User: How does an antibody hold a surface crowded with carboxylates, which are costly to strip of water? The target is an ABM domain-containing protein from the Terrabacteria group.

Target sequence: MKFIQVMEFKSTIEEAQKGLEEYIEVAGSKTTARVVTICVDRDDPETIIQIIEFDSYESAMQNNELDETQESSSEHEENVGSVTFRNLDVAGVYEL

Starting Fv: VH: QVQLVQSGAEVKKPGSSVKVSCKASGGTDALNGVSWVRQAPGQGLEWMGGINRNKVIKNYAQKFQGRVTITADESSAYMELSSLRSEDTAVYYCATGDPGLSYLVFAYWGQGTLVTVSS VL: DIQMTQSPSTLSASVGDRVTITCRASQNIKGRLAWYQQKPGKAPNLLIYKASTLQTGVPSRFSGSGSGTEFTLTISSLQPDDLATYYCQQYRRRATFGQGTKVEVK

Computed backbone of the complex, before any changes:
Amino acid sequence: MKFIQVMEFKSTIEEAQKGLEEYIEVAGSKTTARVVTICVDRDDPETIIQIIEFDSYESAMQNNELDETQESSSEHEENVGSVTFRNLDVAGVYEL
Amino acid sequence: QVQLVQSGAEVKKPGSSVKVSCKASGGTDALNGVSWVRQAPGQGLEWMGGINRNKVIKNYAQKFQGRVTITADESSAYMELSSLRSEDTAVYYCATGDPGLSYLVFAYWGQGTLVTVSS
Amino acid sequence: DIQMTQSPSTLSASVGDRVTITCRASQNIKGRLAWYQQKPGKAPNLLIYKASTLQTGVPSRFSGSGSGTEFTLTISSLQPDDLATYYCQQYRRRATFGQGTKVEVK
Repeated sequence: MKFIQVMEFKSTIEEAQKGLEEYIEVAGSKTTARVVTICVDRDDPETIIQIIEFDSYESAMQNNELDETQESSSEHEENVGSVTFRNLDVAGVYEL
Repeated sequence: QVQLVQSGAEVKKPGSSVKVSCKASGGTDALNGVSWVRQAPGQGLEWMGGINRNKVIKNYAQKFQGRVTITADESSAYMELSSLRSEDTAVYYCATGDPGLSYLVFAYWGQGTLVTVSS
Repeated sequence: DIQMTQSPSTLSASVGDRVTITCRASQNIKGRLAWYQQKPGKAPNLLIYKASTLQTGVPSRFSGSGSGTEFTLTISSLQPDDLATYYCQQYRRRATFGQGTKVEVK
């Protein structure tokens, strides 16, 4: 079952994109993440939403155990403080 | 305010396993990120491993890989250590962090559980 | 794993003295360093996180400094209540404690 991890935190879009791009460079082909979509709330420009897609819950756990991911996560927490997570099983995908 | 309450002391024989529990009072989210830290008599603190359910992470220190299993739900956490030896005699603590800090910054500690391994 | 080495192992000082404990990491941990105080028979207490940030309720005589691989815990004026063992702990990748520094009051 596909799995999505959603992260919400306060930052600027510039800093959030920089952090994500640094992670992608360091993790390279080791990451099991398939797609990362980074958004800023239209009505609250300090609110950043990161949507991370994985093939499964187990794939997400493997990614999050990587040294590179742990170091990036630790740096991110120190920079922004509070991060809210949503951990979602994908029940379906519908193309309209 | 978070309080962590652990299960009682245990006496075990070499080769057996022990399972120590940790229960949070004051909220169901207190154990989303939890670690286990042990301290042998007269020795220092030793991180064994941890789980963060929000981040979807489960990690063990290399020394304990293969012998320790950490699990958790909203209100309880467990640490099981197998193939016990006399050098596993220690006080075992559960520990967690404040929201907004790393779950590996241990702001709250359980009271400790003494596990004695003797023949 | 990232190793943490504390010095000294034991320290004896008088009330009012300035006390300094050093912690070295085997690799760069940036500012991801915590300090704990533990009294005999008790669980540890968090003193400092992010190398220099005091936990709520910790007396201002405690301070932390450093980044990278070298870190220091300072007690500006040692009090009798500060008799304890102190541990540093990195949290950049997993967690690792130093071996501890026992502080004795003369």

Model: The site offers acidic helices beside a few strand residues. In the starting model, CDR-H2 reaches the strands and neighbouring helices, while basic side chains in CDR-L1 and CDR-L3 face the acids. All structures and binding outcomes here are predicted, not measured. Numbering is sequential along each chain; binder residues carry VH or VL, and bare residues are the target's.

User: Characterise the binding outcome of VL R32L.

Model: Greatly improved predicted binding. This CDR-L1 arginine hydrogen-bonds to S74 and forms a salt bridge with E78. Leucine gives up those bonds but still packs on both residues, while VL R92 gains a backbone hydrogen bond to S74. A compact nonpolar side chain may simply fit this helix face better. The variant becomes the working design.

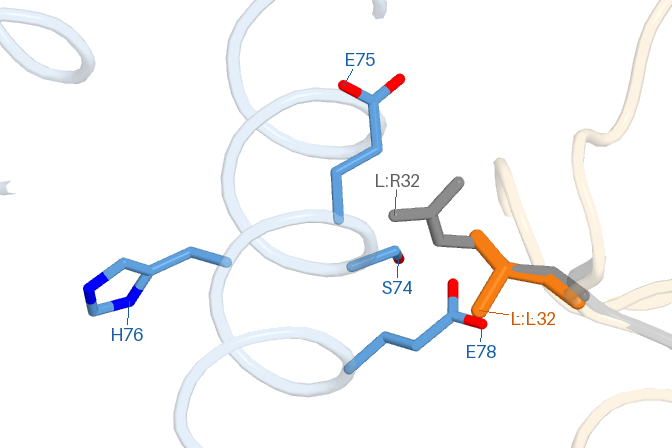
VL R32L near S74, E75 and E78, with the old side chain gray, the new one orange and target residues blue. In every panel, a dashed line is a polar contact in that particular model; the text follows the consensus of the predictions, so the two can differ.

User: If VL R93I + VL R94P were built, would it beat the working design?

Model: Probably not; it is predicted to fall far short. Both CDR-L3 arginines pair with D67, and VL R93 also with E71. The variant has no reliable modelled pose. Lost charge and proline's backbone constraint could each contribute.

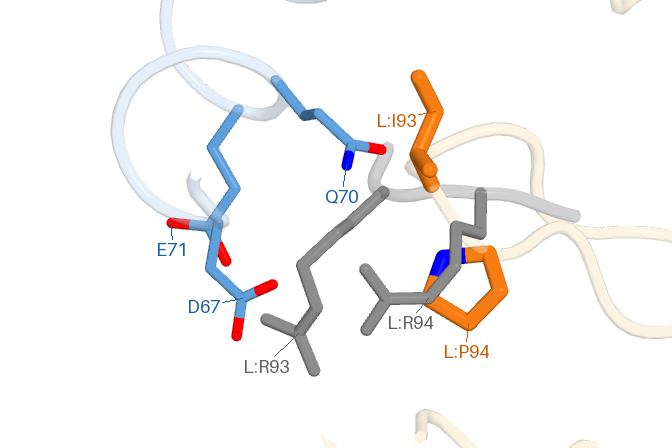
VL R93I + VL R94P laid onto the earlier design's pose, near D67, Q70 and E71.

User: Does VH N54H + VL Q27H leave the target bound more firmly?

Model: No, far less firmly in the prediction. In CDR-H2, VH N54 makes backbone hydrogen bonds to Q5 and N87; histidine engages T84 instead, and neighbouring VH K55 loses its bonds to Q5, N64 and E77. VL Q27 only grazes E71 and its replacement has no stable contact, so suspicion falls on VH, without proof.

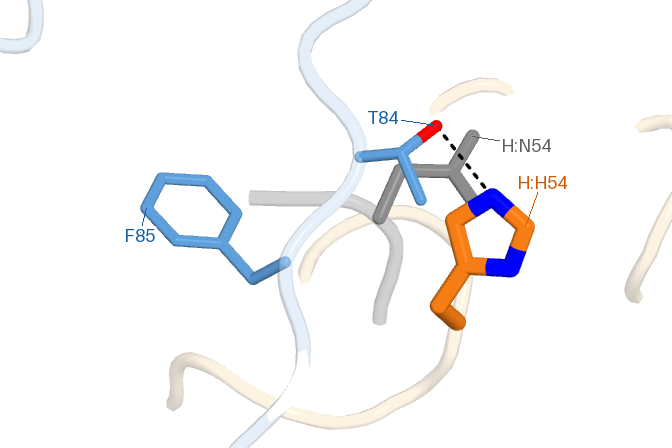
VH N54H near T84 and F85, with the old binder laid onto the new pose.

User: Characterise the outcome of VH K55R.

Model: Essentially unchanged predicted binding. Arginine keeps lysine's backbone hydrogen bonds to Q5 and N64, salt bridge with E77 and packing on F85. It trades a hydrogen bond to S73 for packing on E77. Either long cation seems to serve, and the working design keeps lysine.

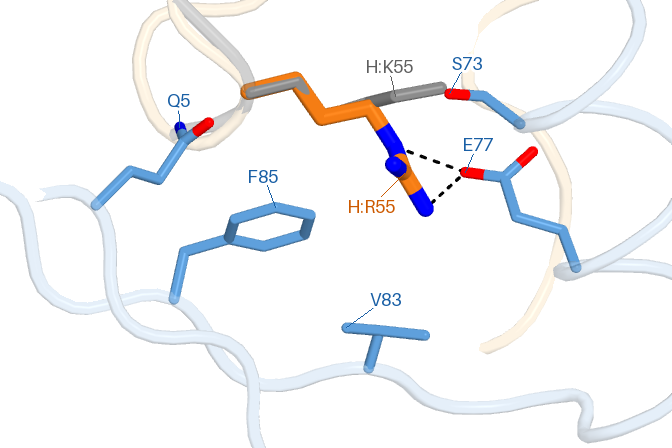
VH K55R near Q5, S73, E77 and F85.

User: Would VH N54F beat the working design?

Model: Probably not; it is expected to be far weaker. Asparagine rests on F85 while bonding to Q5 and N87, whereas phenylalanine yields no dependable pose. A bulky ring may keep the loop from lying against the strands.

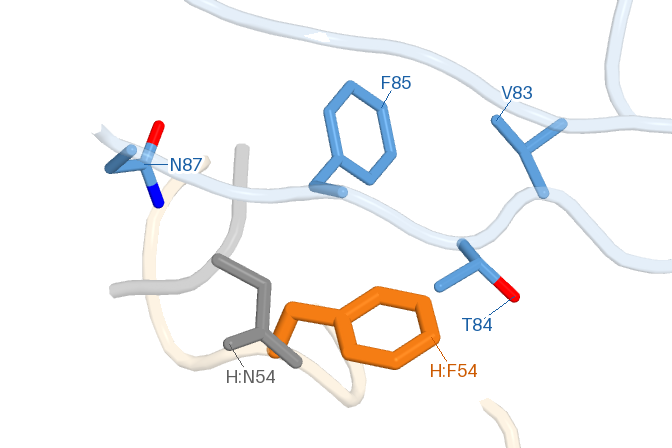
VH N54F near T84, F85 and N87.

User: I'm curious whether VL R93Y gives a firmer hold.

Model: No, a far looser one is predicted, with no trustworthy pose. Arginine lies along D67, Q70 and E71 and pairs with the acids. Tyrosine cannot supply that charge, which suggests a cation matters here.

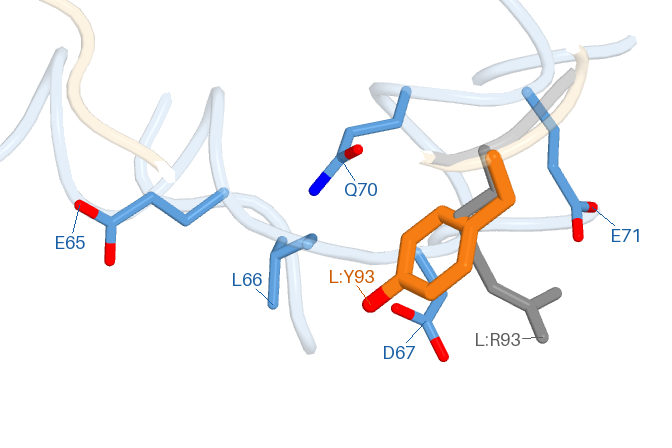
VL R93Y laid onto the earlier design's pose, near D67, Q70 and E71.

User: What is the outcome of VH K55I + VH I57F?

Model: Greatly impaired predicted binding. The mutations remove the cation facing E77 and enlarge a CDR-H2 side chain lying against N64, E65 and Q70. No convincing pose emerges, and either mutation could be responsible.

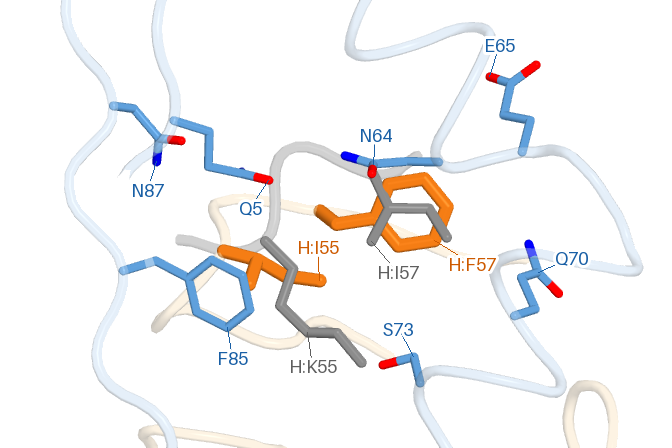
VH K55I + VH I57F near Q5, N64, E65, Q70 and F85.

User: Assuming VL R94F were built, would it come out ahead?

Model: Probably not; it is predicted to fall short. Phenylalanine packs on Q70, replacing arginine's salt bridge with D67 and backbone hydrogen bond to Q70. The binder shifts, and CDR-H2 exchanges its bonds to Q5 and N87 for others to S82 and F85. The arginine may therefore help position the whole Fv.

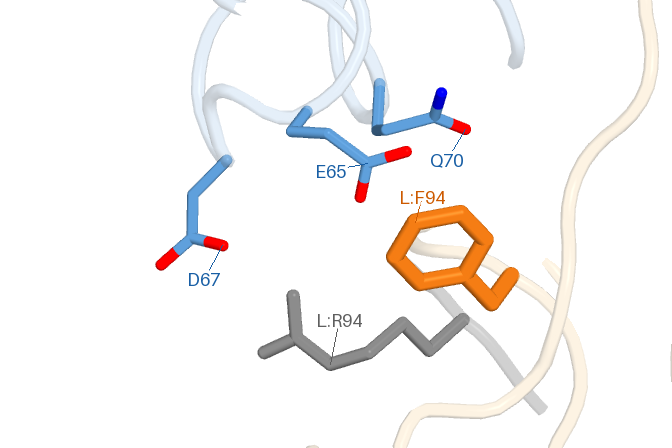
VL R94F near E65, D67 and Q70.

User: Is the target held more firmly with VH V56H + VL K30N?

Model: No, much less firmly in the model. VH V56 nestles among F3, Y57, A60, M61 and N87. Histidine hydrogen-bonds to Y57 but loses F3, A60 and the backbone bond to N64. In CDR-L1, the salt bridge from VL K30 to E75 becomes a neutral hydrogen bond. Poorer fit and lost charge are both plausible causes.

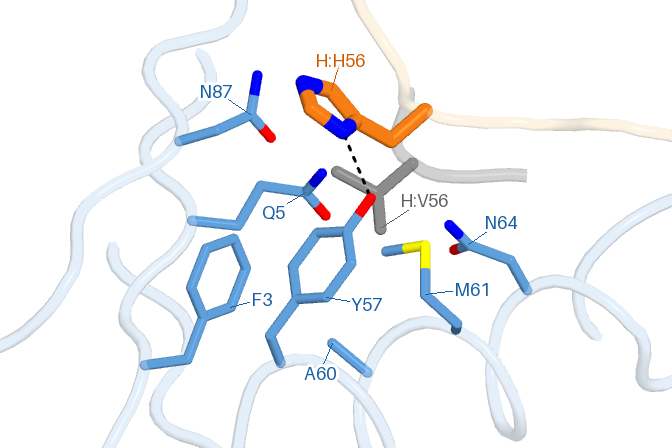
VH V56H near F3, Y57, A60, M61 and N64.

User: Characterise VH R53L + VH K55Y.

Model: Greatly impaired predicted binding, with no credible pose. VH R53 only brushes N87, whereas VH K55 bonds to Q5, N64, S73 and E77. Replacing the lysine is the likelier cause, though the pair cannot establish that.

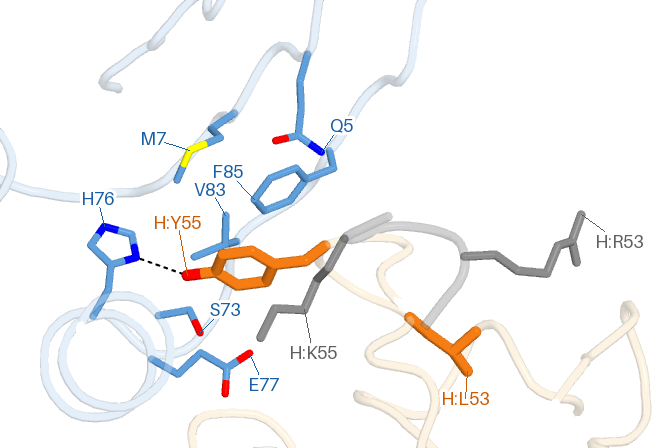
VH R53L + VH K55Y near Q5, S73, E77 and F85.

User: Would VH N54Q + VL R92Y beat the working design?

Model: Most likely, yes; predicted binding improves. Glutamine keeps the backbone bond to N87 but loses Q5 and F85. In CDR-L3, tyrosine gives up salt bridges with E71 and E75, yet packs on both, hydrogen-bonds to E75 and retains the backbone bond to S74. VL K30 also loses its salt bridge with E75. The ring may cover the helix better, but neither mutation is tested alone. Both enter the working design.

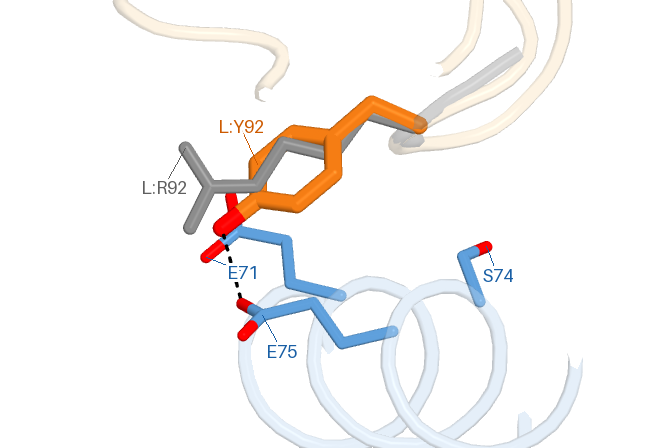
VL R92Y near E71, S74 and E75.

User: Does VH S102V + VL R93I tighten the hold?

Model: No, it is predicted to loosen it. In CDR-H3, valine skims E77 just as serine does. Isoleucine still packs on D67 and E71 but cannot form salt bridges, which again suggests that VL position 93 needs charge.

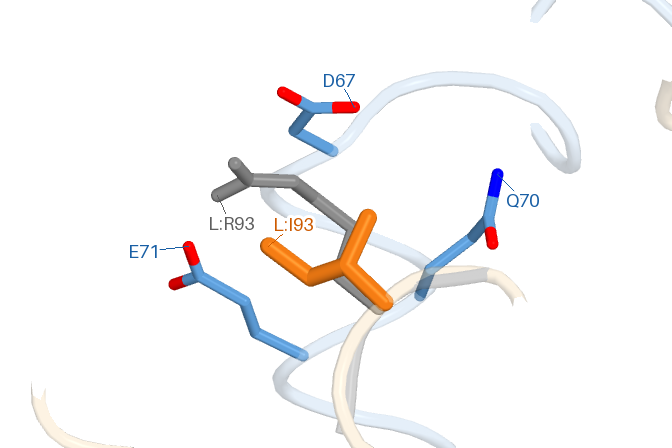
VL R93I near D67, Q70 and E71.

User: What outcome does VH K55N + VH V56F give?

Model: Greatly impaired predicted binding. Asparagine keeps only the packing on F85, and phenylalanine finds no lasting contact where valine meets Y57, M61 and N87. The Fv shifts, and new CDR-L1 contacts with E71 and E75 apparently cannot compensate. The two mutations' effects remain entangled.

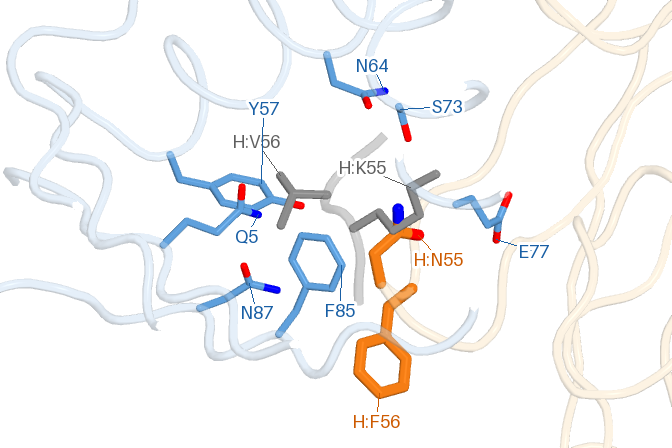
VH K55N + VH V56F near Q5, Y57, N64, E77 and F85.

User: If VL L32R were built, would it outdo the working design?

Model: Probably not; it is predicted to fall far short. Where leucine packs on S74 and E78, arginine hydrogen-bonds to S74 and packs on E75 and E78, while VL Y92 loses its backbone bond to S74. Arginine may be getting in that neighbour's way.

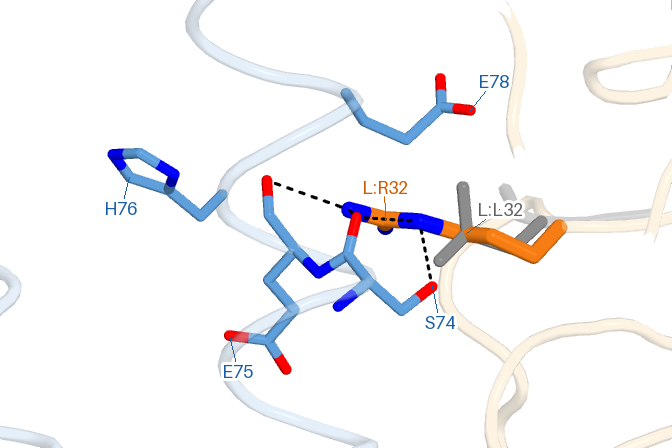
VL L32R near S74, E75 and E78.

User: I'm curious whether VH K55R + VH S102Y binds more firmly.

Model: Yes, more firmly in the prediction. Arginine preserves lysine's contacts except with S73. Tyrosine packs on S74 and E77, where serine scarcely reaches E77. VL L32 gains packing on E75, though VL Y92 loses that residue and VL Y91 loses a backbone bond to S74. Since VH K55R alone is neutral in an earlier background, tyrosine is the likelier contributor. Both join the working design.

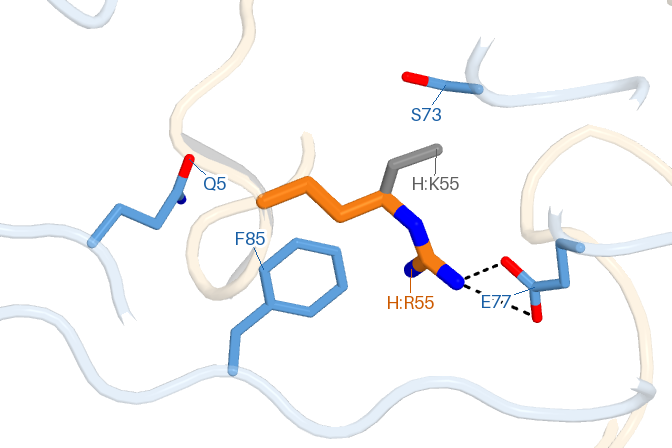
VH K55R near Q5, S73, E77 and F85.

User: Characterise VH I57L + VL G31L.

Model: Essentially unchanged predicted binding. VH L57 keeps N64 and E65 but loses Q70. In CDR-L1, glycine hardly meets E78, and leucine makes no steady contact. The swaps seem tolerated together, but the working design stays as it is.

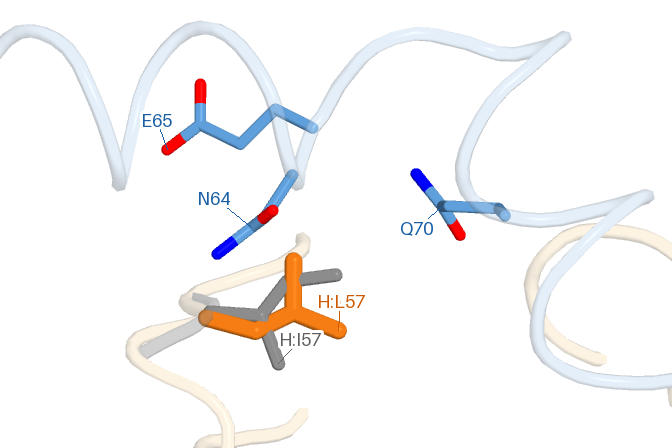
VH I57L near N64, E65 and Q70.

User: Would VH Y102N + VL L32R come out ahead?

Model: Probably not; it is expected to be far weaker. Asparagine replaces tyrosine's packing with a hydrogen bond to E77. Arginine adds bonds to S74, E75 and E78, but VL Y92 again loses its backbone bond to S74. Added polar bonds may not repay the cost of shedding water, though both mutations could contribute.

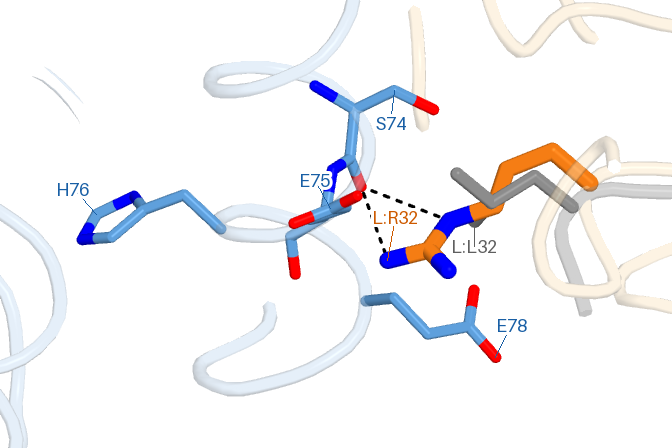
VL L32R near S74, E75 and E78.

User: Does VH I57F + VL G31A hold the target more firmly?

Model: No, less firmly in the model. Phenylalanine touches N64, E65 and Q70 as isoleucine does, and alanine has no stable contact. However, VL R93 and VL R94 both lose Q70. The ring may crowd that spot, although its effect is not isolated.

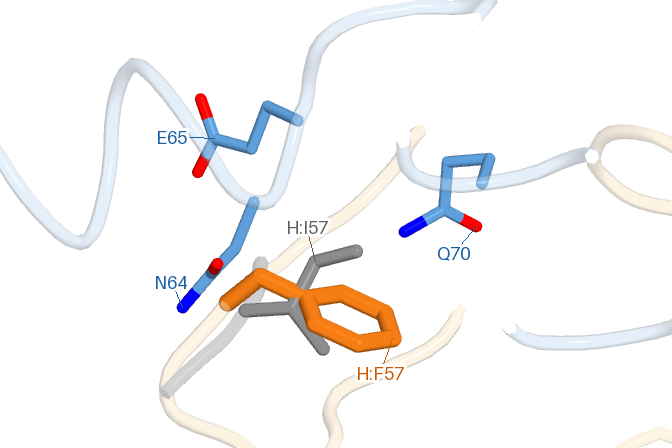
VH I57F near N64, E65 and Q70.

User: Which design is best overall, and what does this target want?

Model: The best carries VH N54Q + VH K55R + VH S102Y + VL R32L + VL R92Y. Its modelled interface is confident, and its predicted binding is far better than the start's.

Final Fv: VH: QVQLVQSGAEVKKPGSSVKVSCKASGGTDALNGVSWVRQAPGQGLEWMGGINRQRVIKNYAQKFQGRVTITADESSAYMELSSLRSEDTAVYYCATGDPGLYYLVFAYWGQGTLVTVSS VL: DIQMTQSPSTLSASVGDRVTITCRASQNIKGLLAWYQQKPGKAPNLLIYKASTLQTGVPSRFSGSGSGTEFTLTISSLQPDDLATYYCQQYYRRATFGQGTKVEVK

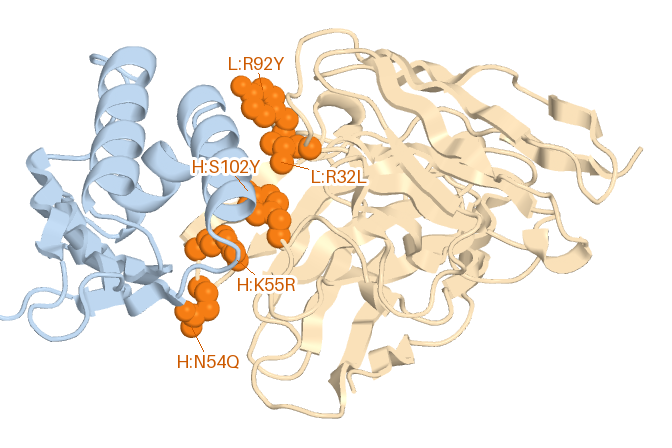
The whole final complex, target pale blue and binder pale orange, with side chains that differ from the start as orange spheres.

The predictions favor positive charge at particular places: arginine at VL 93 and 94, facing D67 and E71, and lysine or arginine at VH 55, reaching E77. VL K30 also pairs with E75, though its value is never isolated.

Along the helix face around S74, they favor packing. Leucine at VL 32 has the clearest support, while tyrosines at VL 92 and VH 102 are supported only in combination with other mutations.

CDR-H2 appears to need a close fit that preserves its backbone bonds to Q5, N64 and N87: an amide at VH 54, valine at VH 56 against Y57 and M61, and isoleucine or leucine at VH 57.

The predictions argue against rings at VH 54 to 57, although most are tested in pairs, against neutral replacements at VL 93 and 94, and against arginine at VL 32, however inviting the nearby acids look.